Nanobody replacements against a putative mannose-6-phosphate isomerase

Target, possibly one domain of the protein: MAKVIRPWGWYENLSSGAGYLIKKLYVIAGERLSLQLHKHRSEHWIIIRGTGTIELDGESKPIKAHDHIIIPVGTSHRVTATEQDLVILELQEGEMLAEEDIIRLEDDYGRK

Starting nanobody: QVQLVETGGGLVQPGGSLKLSCAASGSDFIFYPMGWYRQAPGKQRELVATMFYNGYVLSEDSVKGRFTISRDNAKNTVYLQMNSLKPEDTAVYYCNAFSSSSDYPEYWGQGTQVTVSS

In silico complex, binder last:
């Protein structure tokens, strides 16, 4: 699987089929993803390892290994890796599983 | 204006070595991640190696042990030391970098040709 480099780390597409896509995200300690939402998919995140925080619709909470986070369609979300690199298994489910369904609300890296 | 300038490409025999250099110019910003991709004729561009600000290095398996990425932060310059070169390493090598400005724009160089043949 090819790794896709981003300013915060990288991701790999692990598996896909009708209506789903599975990715692994690697978020470098101290970095965060853009604050974003999706109109055509939901996501489930399982934290494989590391520590961080998640923002969901404006509310922040800590996350750690083995936490499961459900991100419904239209929910704004952003994860931040804190002291340790954060490794996340991401399941996307929906009718449109493409990067075009990313609506960035805030981005430390200039990608709106 | 920011430009990424690659140097160090050329013709080399199998088993030989080259050191590529890429300098970011036109800005006072720090660049990270910063690294290298390559594209052989008729193939898709592929990651070779990149280095993140904290020093973490991501390399493709086919070059591990042969290629070493390093950088000089003061010069915004990344290097690729390529050893034990094989004909399959023949490609245009492109520098890729993200600026540390508030919008973290991505930049690509024009590429430098590496040719490994006897």

The site spans the target's N-terminal strands and loop (K3 to W10), nearby I28 and a C-terminal loop around Y109. Numbering runs sequentially along each chain, without an antibody scheme. All structures and outcomes here are computed; no affinity is measured. Each mutant is compared with the parent sequence, the best design up to that point, and replacements are always in the binder.

1. What does Y56L/F98N/Y104I do, across CDR2 and CDR3? Prediction: computed binding goes down. In the parent sequence, binder Y56 grazes target W10 and Y26, F98 rests on target I5 and P7, and Y104 on target P7, D108 and Y109. The mutant has no reliable pose, perhaps because it sheds so much aromatic surface.

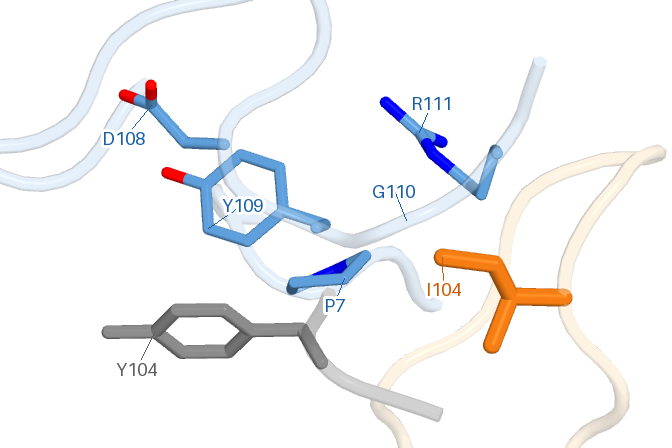
Y104I beside target P7, D108 and Y109, with the old side chain gray, the new one orange and target residues blue. Here and below, any dashes link polar atoms that lie close in one sampled model; the description keeps to bonds found in a majority of the models.

2. How does F52V/D103L/Y104R fare? Prediction: it is predicted to bind far worse. Binder F52, in CDR2, covers target I5, G9, W10 and I28, while the D103 backbone hydrogen-bonds to target G110. No dependable pose emerges. Valine may underfill that largely nonpolar patch, though the replacements cannot be separated.

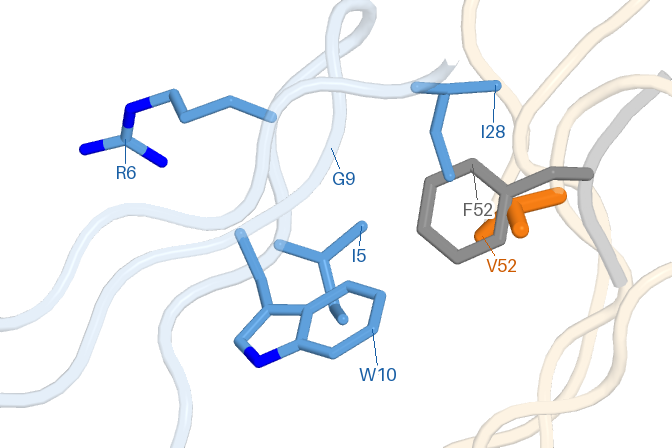
F52V with target I5, G9, W10 and I28.

3. What follows from Y56W/L58I in CDR2? Prediction: computed binding goes down. Binder L58 lies against target K3 and W10, and Y56 lightly meets the same tryptophan. A bigger ring and altered branching could fit poorly there, but the mutant's placement is too uncertain to tell.

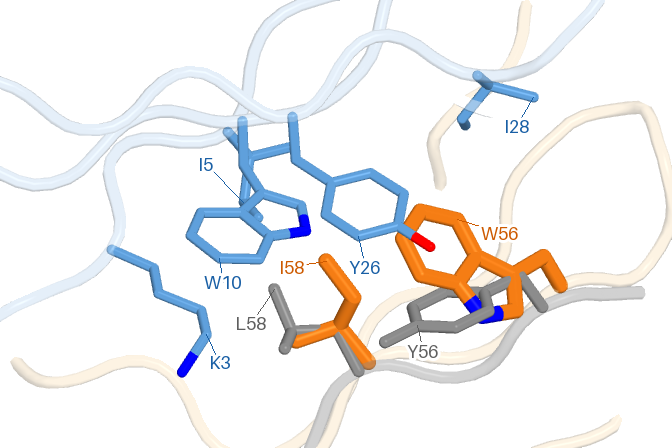
Y56W/L58I with target K3, W10 and Y26.

4. What is the effect of F52Y alone? Prediction: it is predicted to destabilize the complex, and the pose becomes uncertain. Only a hydroxyl is added, which suggests that the target patch of I5, G9, W10 and I28 accommodates a polar group poorly at this ring's tip.

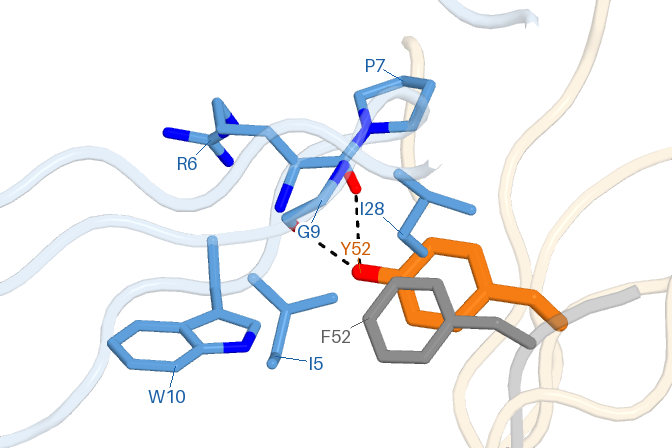
F52Y with target I5, G9, W10 and I28.

5. What about F98L in CDR3? Prediction: computed binding goes up, and F98L joins the parent sequence. Leucine keeps the contacts with target I5 and P7 and adds R6, which binder Y104 now also reaches. Binder L47 and T50 leave target I5, and D103 loses its backbone bond. The smaller nonpolar side chain may let the surfaces settle together differently.

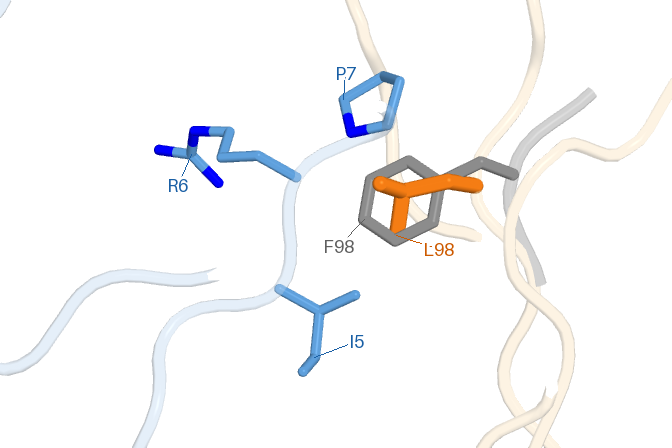
F98L with target I5, R6 and P7.

6. How does Y32L/Y56W/Y104V compare, with a replacement in each CDR? Prediction: it is predicted to bind much worse, with no reliable pose. In the parent sequence, binder Y32 meets target P7 and Y109, and Y104 meets target R6, P7 and R111. Binder Y56 now lies on target W10 and I28 and hydrogen-bonds to Y26, an arrangement tryptophan may not reproduce.

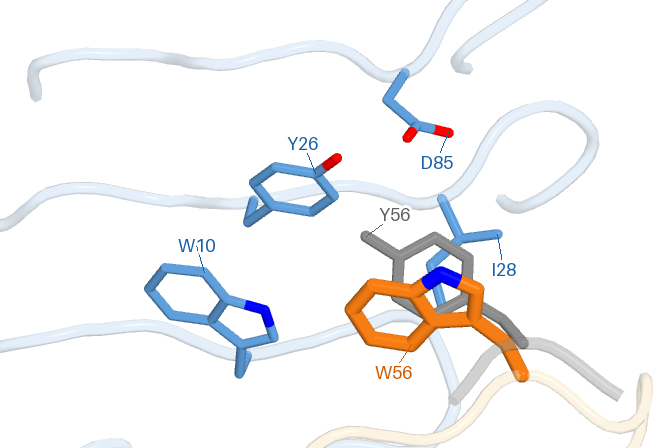
Y56W with target W10, Y26 and I28.

7. What does S102W/Y104E do in CDR3? Prediction: computed binding goes down. Binder position 102 trades a backbone hydrogen bond to target G110 for packing against target R104 and R111, and binder S100 reaches target Y109. Binder E104 finds no steady partner, so the gains apparently fail to repay the losses.

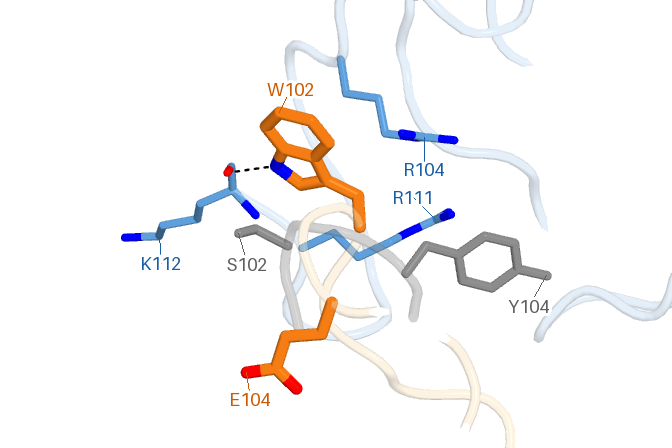
S102W/Y104E with target R104, R111 and K112.

8. Where does Y32W/P33D/Y56N lead? Prediction: it is predicted to destabilize the complex greatly, and no pose is dependable. Binder P33, beside Y32 in CDR1, sits on target I5 and P7, an unpromising place for a charge. Asparagine also lacks the ring that binder Y56 lays on target W10 and I28. Either could contribute.

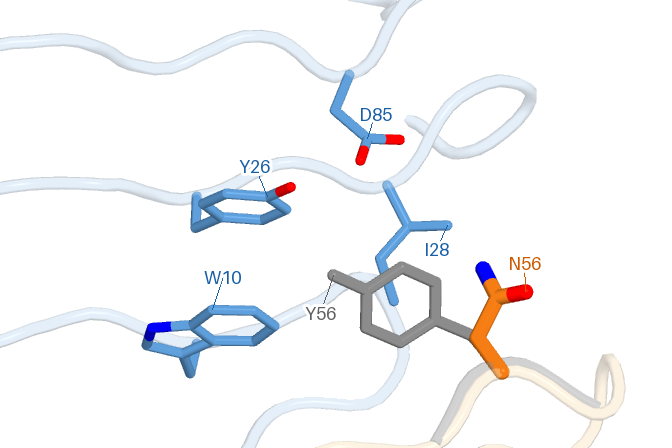
Y56N with target W10, Y26 and I28.

9. How does F52L/N54M/S101A perform? Prediction: computed binding goes down sharply. Binder N54 in CDR2 only brushes target I28, A29 and E31, and S101 in CDR3 skims target Y109 to R111. The mutant cannot be placed reliably, and losing the well-packed F52 ring is the likeliest cause.

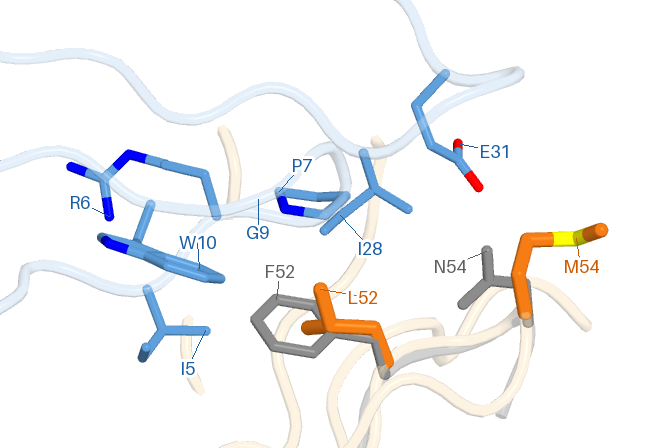
F52L/N54M with target I5, W10, I28 and E31.

10. What happens with S101G/S102F/Y104R in CDR3? Prediction: it is predicted to bind worse. Binder G101 and F102 only graze the target's C-terminal loop, and the backbone bond to target G110 disappears. The new arginine replaces tyrosine's packing with a positive charge near target R6, which probably repels it.

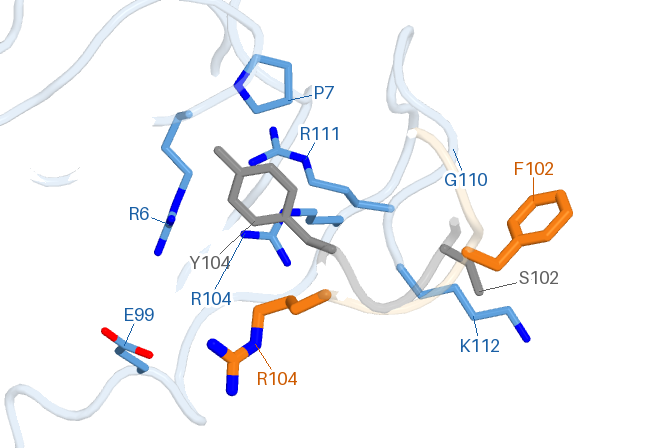
S102F/Y104R with target R6, P7, G110 and R111.

11. What comes of L58F/S102H? Prediction: computed binding goes down. Binder F58 meets target K3 and W10 as leucine does, and N54 gains a hydrogen bond to target E31. Binder H102, however, holds no steady contact, so the lost bond to target G110 may matter.

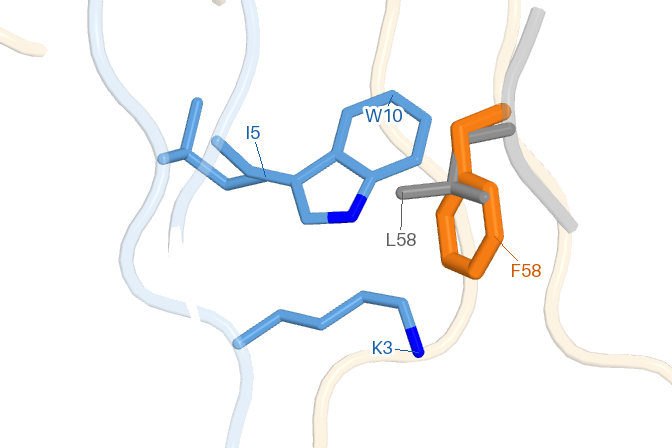
L58F with target K3, I5 and W10.

12. How does P33A/S101D/S102D fare? Prediction: it is predicted to destabilize the complex. Binder A33 leaves target P7 and scarcely reaches I5, and binder F52 slips off target W10. Binder D101 has no steady partner and D102 only brushes target K112. Although binder N54 bonds to target E31, the new charges seem to offer little for the lost packing.

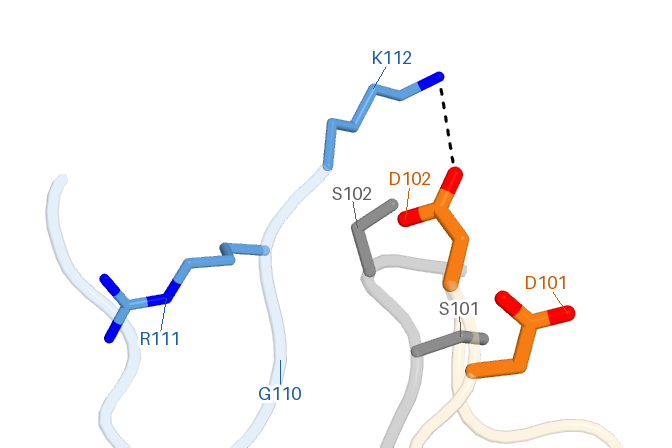
S101D/S102D with target G110, R111 and K112.

13. What does Y32G do in CDR1? Prediction: computed binding stays about the same, and the parent sequence is kept. Glycine gives up the contacts with target P7 and Y109, while binder T50 regains target I5. The tyrosine therefore looks dispensable.

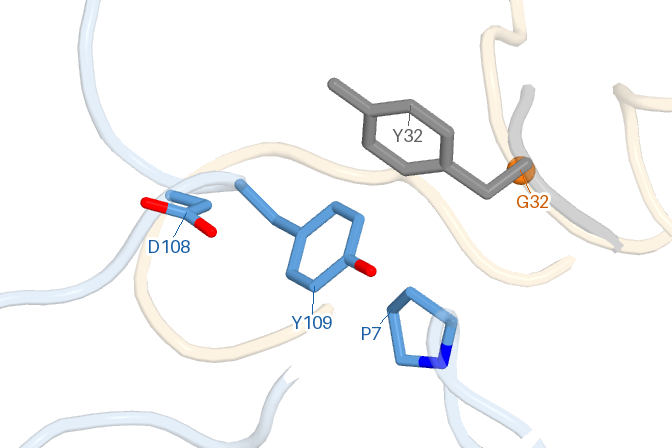
Y32G with target P7, D108 and Y109.

14. What is the result of F52R/S102M/Y104N? Prediction: it is predicted to bind far worse, without a trustworthy pose. The replaced residues meet the target's I5 patch, G110 backbone and R6 region, respectively. Putting a charge in place of binder F52 is plausibly costly, but nothing isolates it.

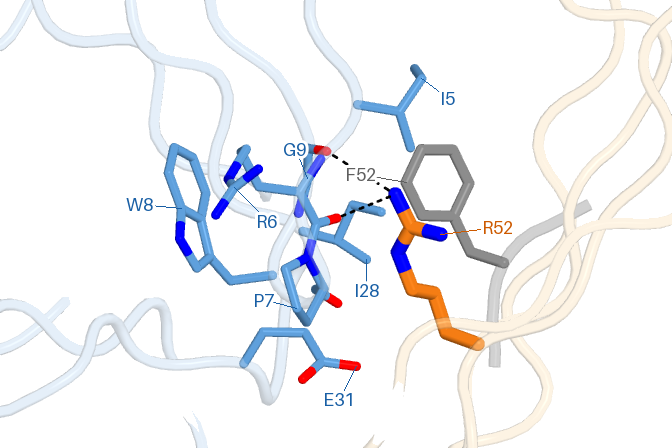
F52R with target I5, R6, G9 and I28.

15. How does Y32A/F52W/S102E compare? Prediction: computed binding goes up, and all three enter the parent sequence. Binder A32 keeps target P7. Binder W52 retains phenylalanine's packing and adds hydrogen bonding to the target backbone at R6 and P7. Binder E102 exchanges the G110 bond for salt bridges with target R6 and R104 and hydrogen bonds to target W8 and S34, perhaps reaching where aspartate cannot. These gains seem to outweigh binder Y56 leaving target W10, Y104 leaving target R6 and P7, and D103 nearing the like charge of target D107. The credit cannot be divided among the replacements.

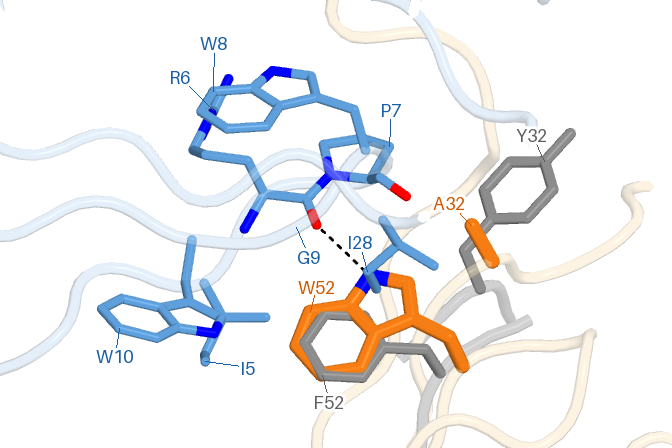
Y32A/F52W with target I5, R6, P7, W10 and I28.

16. What does N54R/Y104N do? Prediction: it is predicted to stabilize the complex, and both are carried forward. Binder position 54 moves from grazing target I28 and A29 to packing on target K112, while N104 gives up target Y109. Binder E102 now packs on target W8, and D103 forms a salt bridge with target R104. The benefit may come indirectly, from CDR3 reseating.

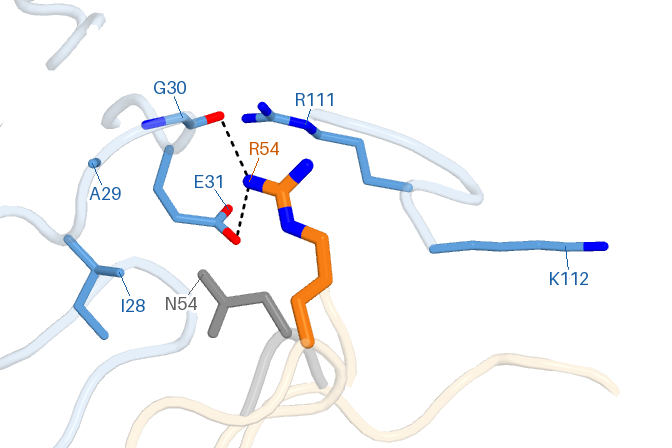
N54R with target I28, A29 and K112.

17. What about S101F in CDR3? Prediction: computed binding goes down. Binder S101 hydrogen-bonds to target D107, whereas phenylalanine has no hydroxyl and only skims target Y109 and G110. Binder P33 loses target P7, and framework L47 loses target I5. Moving binder D103 away from target D107 apparently does not compensate.

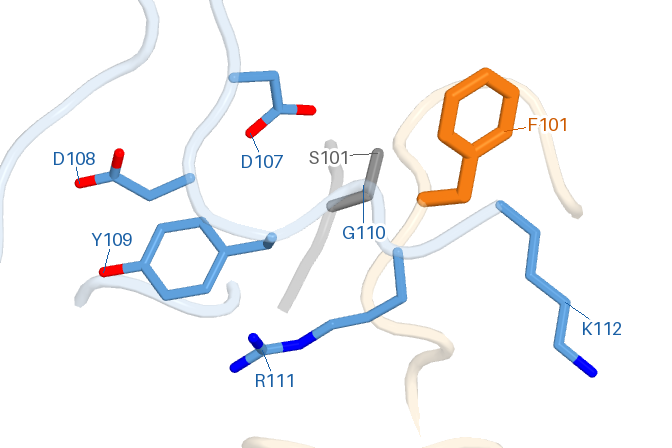
S101F with target D107, Y109 and G110.

The best design is mutant 16, carrying Y32A/F52W/N54R/F98L/S102E/Y104N. It has a confidently modelled interface and is predicted to bind far better than the start.

Final nanobody: QVQLVETGGGLVQPGGSLKLSCAASGSDFIFAPMGWYRQAPGKQRELVATMWYRGYVLSEDSVKGRFTISRDNAKNTVYLQMNSLKPEDTAVYYCNALSSSEDNPEYWGQGTQVTVSS

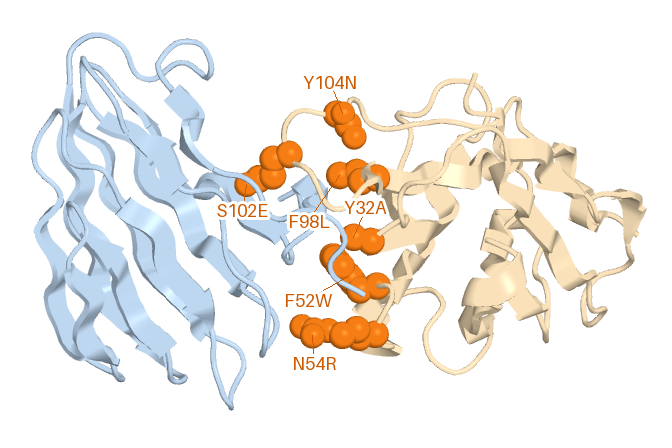
The final complex, with the target pale blue, the binder pale orange and side chains that differ from the start as orange spheres.

The predictions favor nonpolar cover for target I5 and P7, supplied by binder P33, L47 and L98, with leucine preferred to phenylalanine at 98. They favor an aromatic at binder 52, ultimately tryptophan, which both packs and bonds to the target backbone. Binder Y56 and L58 complete the cover around target W10. Target R6 and R104 suit acidic partners, binder E102 and D103, while target D107 suits the small polar S101. Binder Y53 and R54 rest on target K112.

Neither binder position 32 nor 104 needs a ring in the final setting. The predictions argue against tyrosine at binder 52 and phenylalanine at 101. Less certainly, because these come with other replacements, they discourage aliphatic or charged residues at 52, changes to P33 or Y56, and a positive charge beside target R6.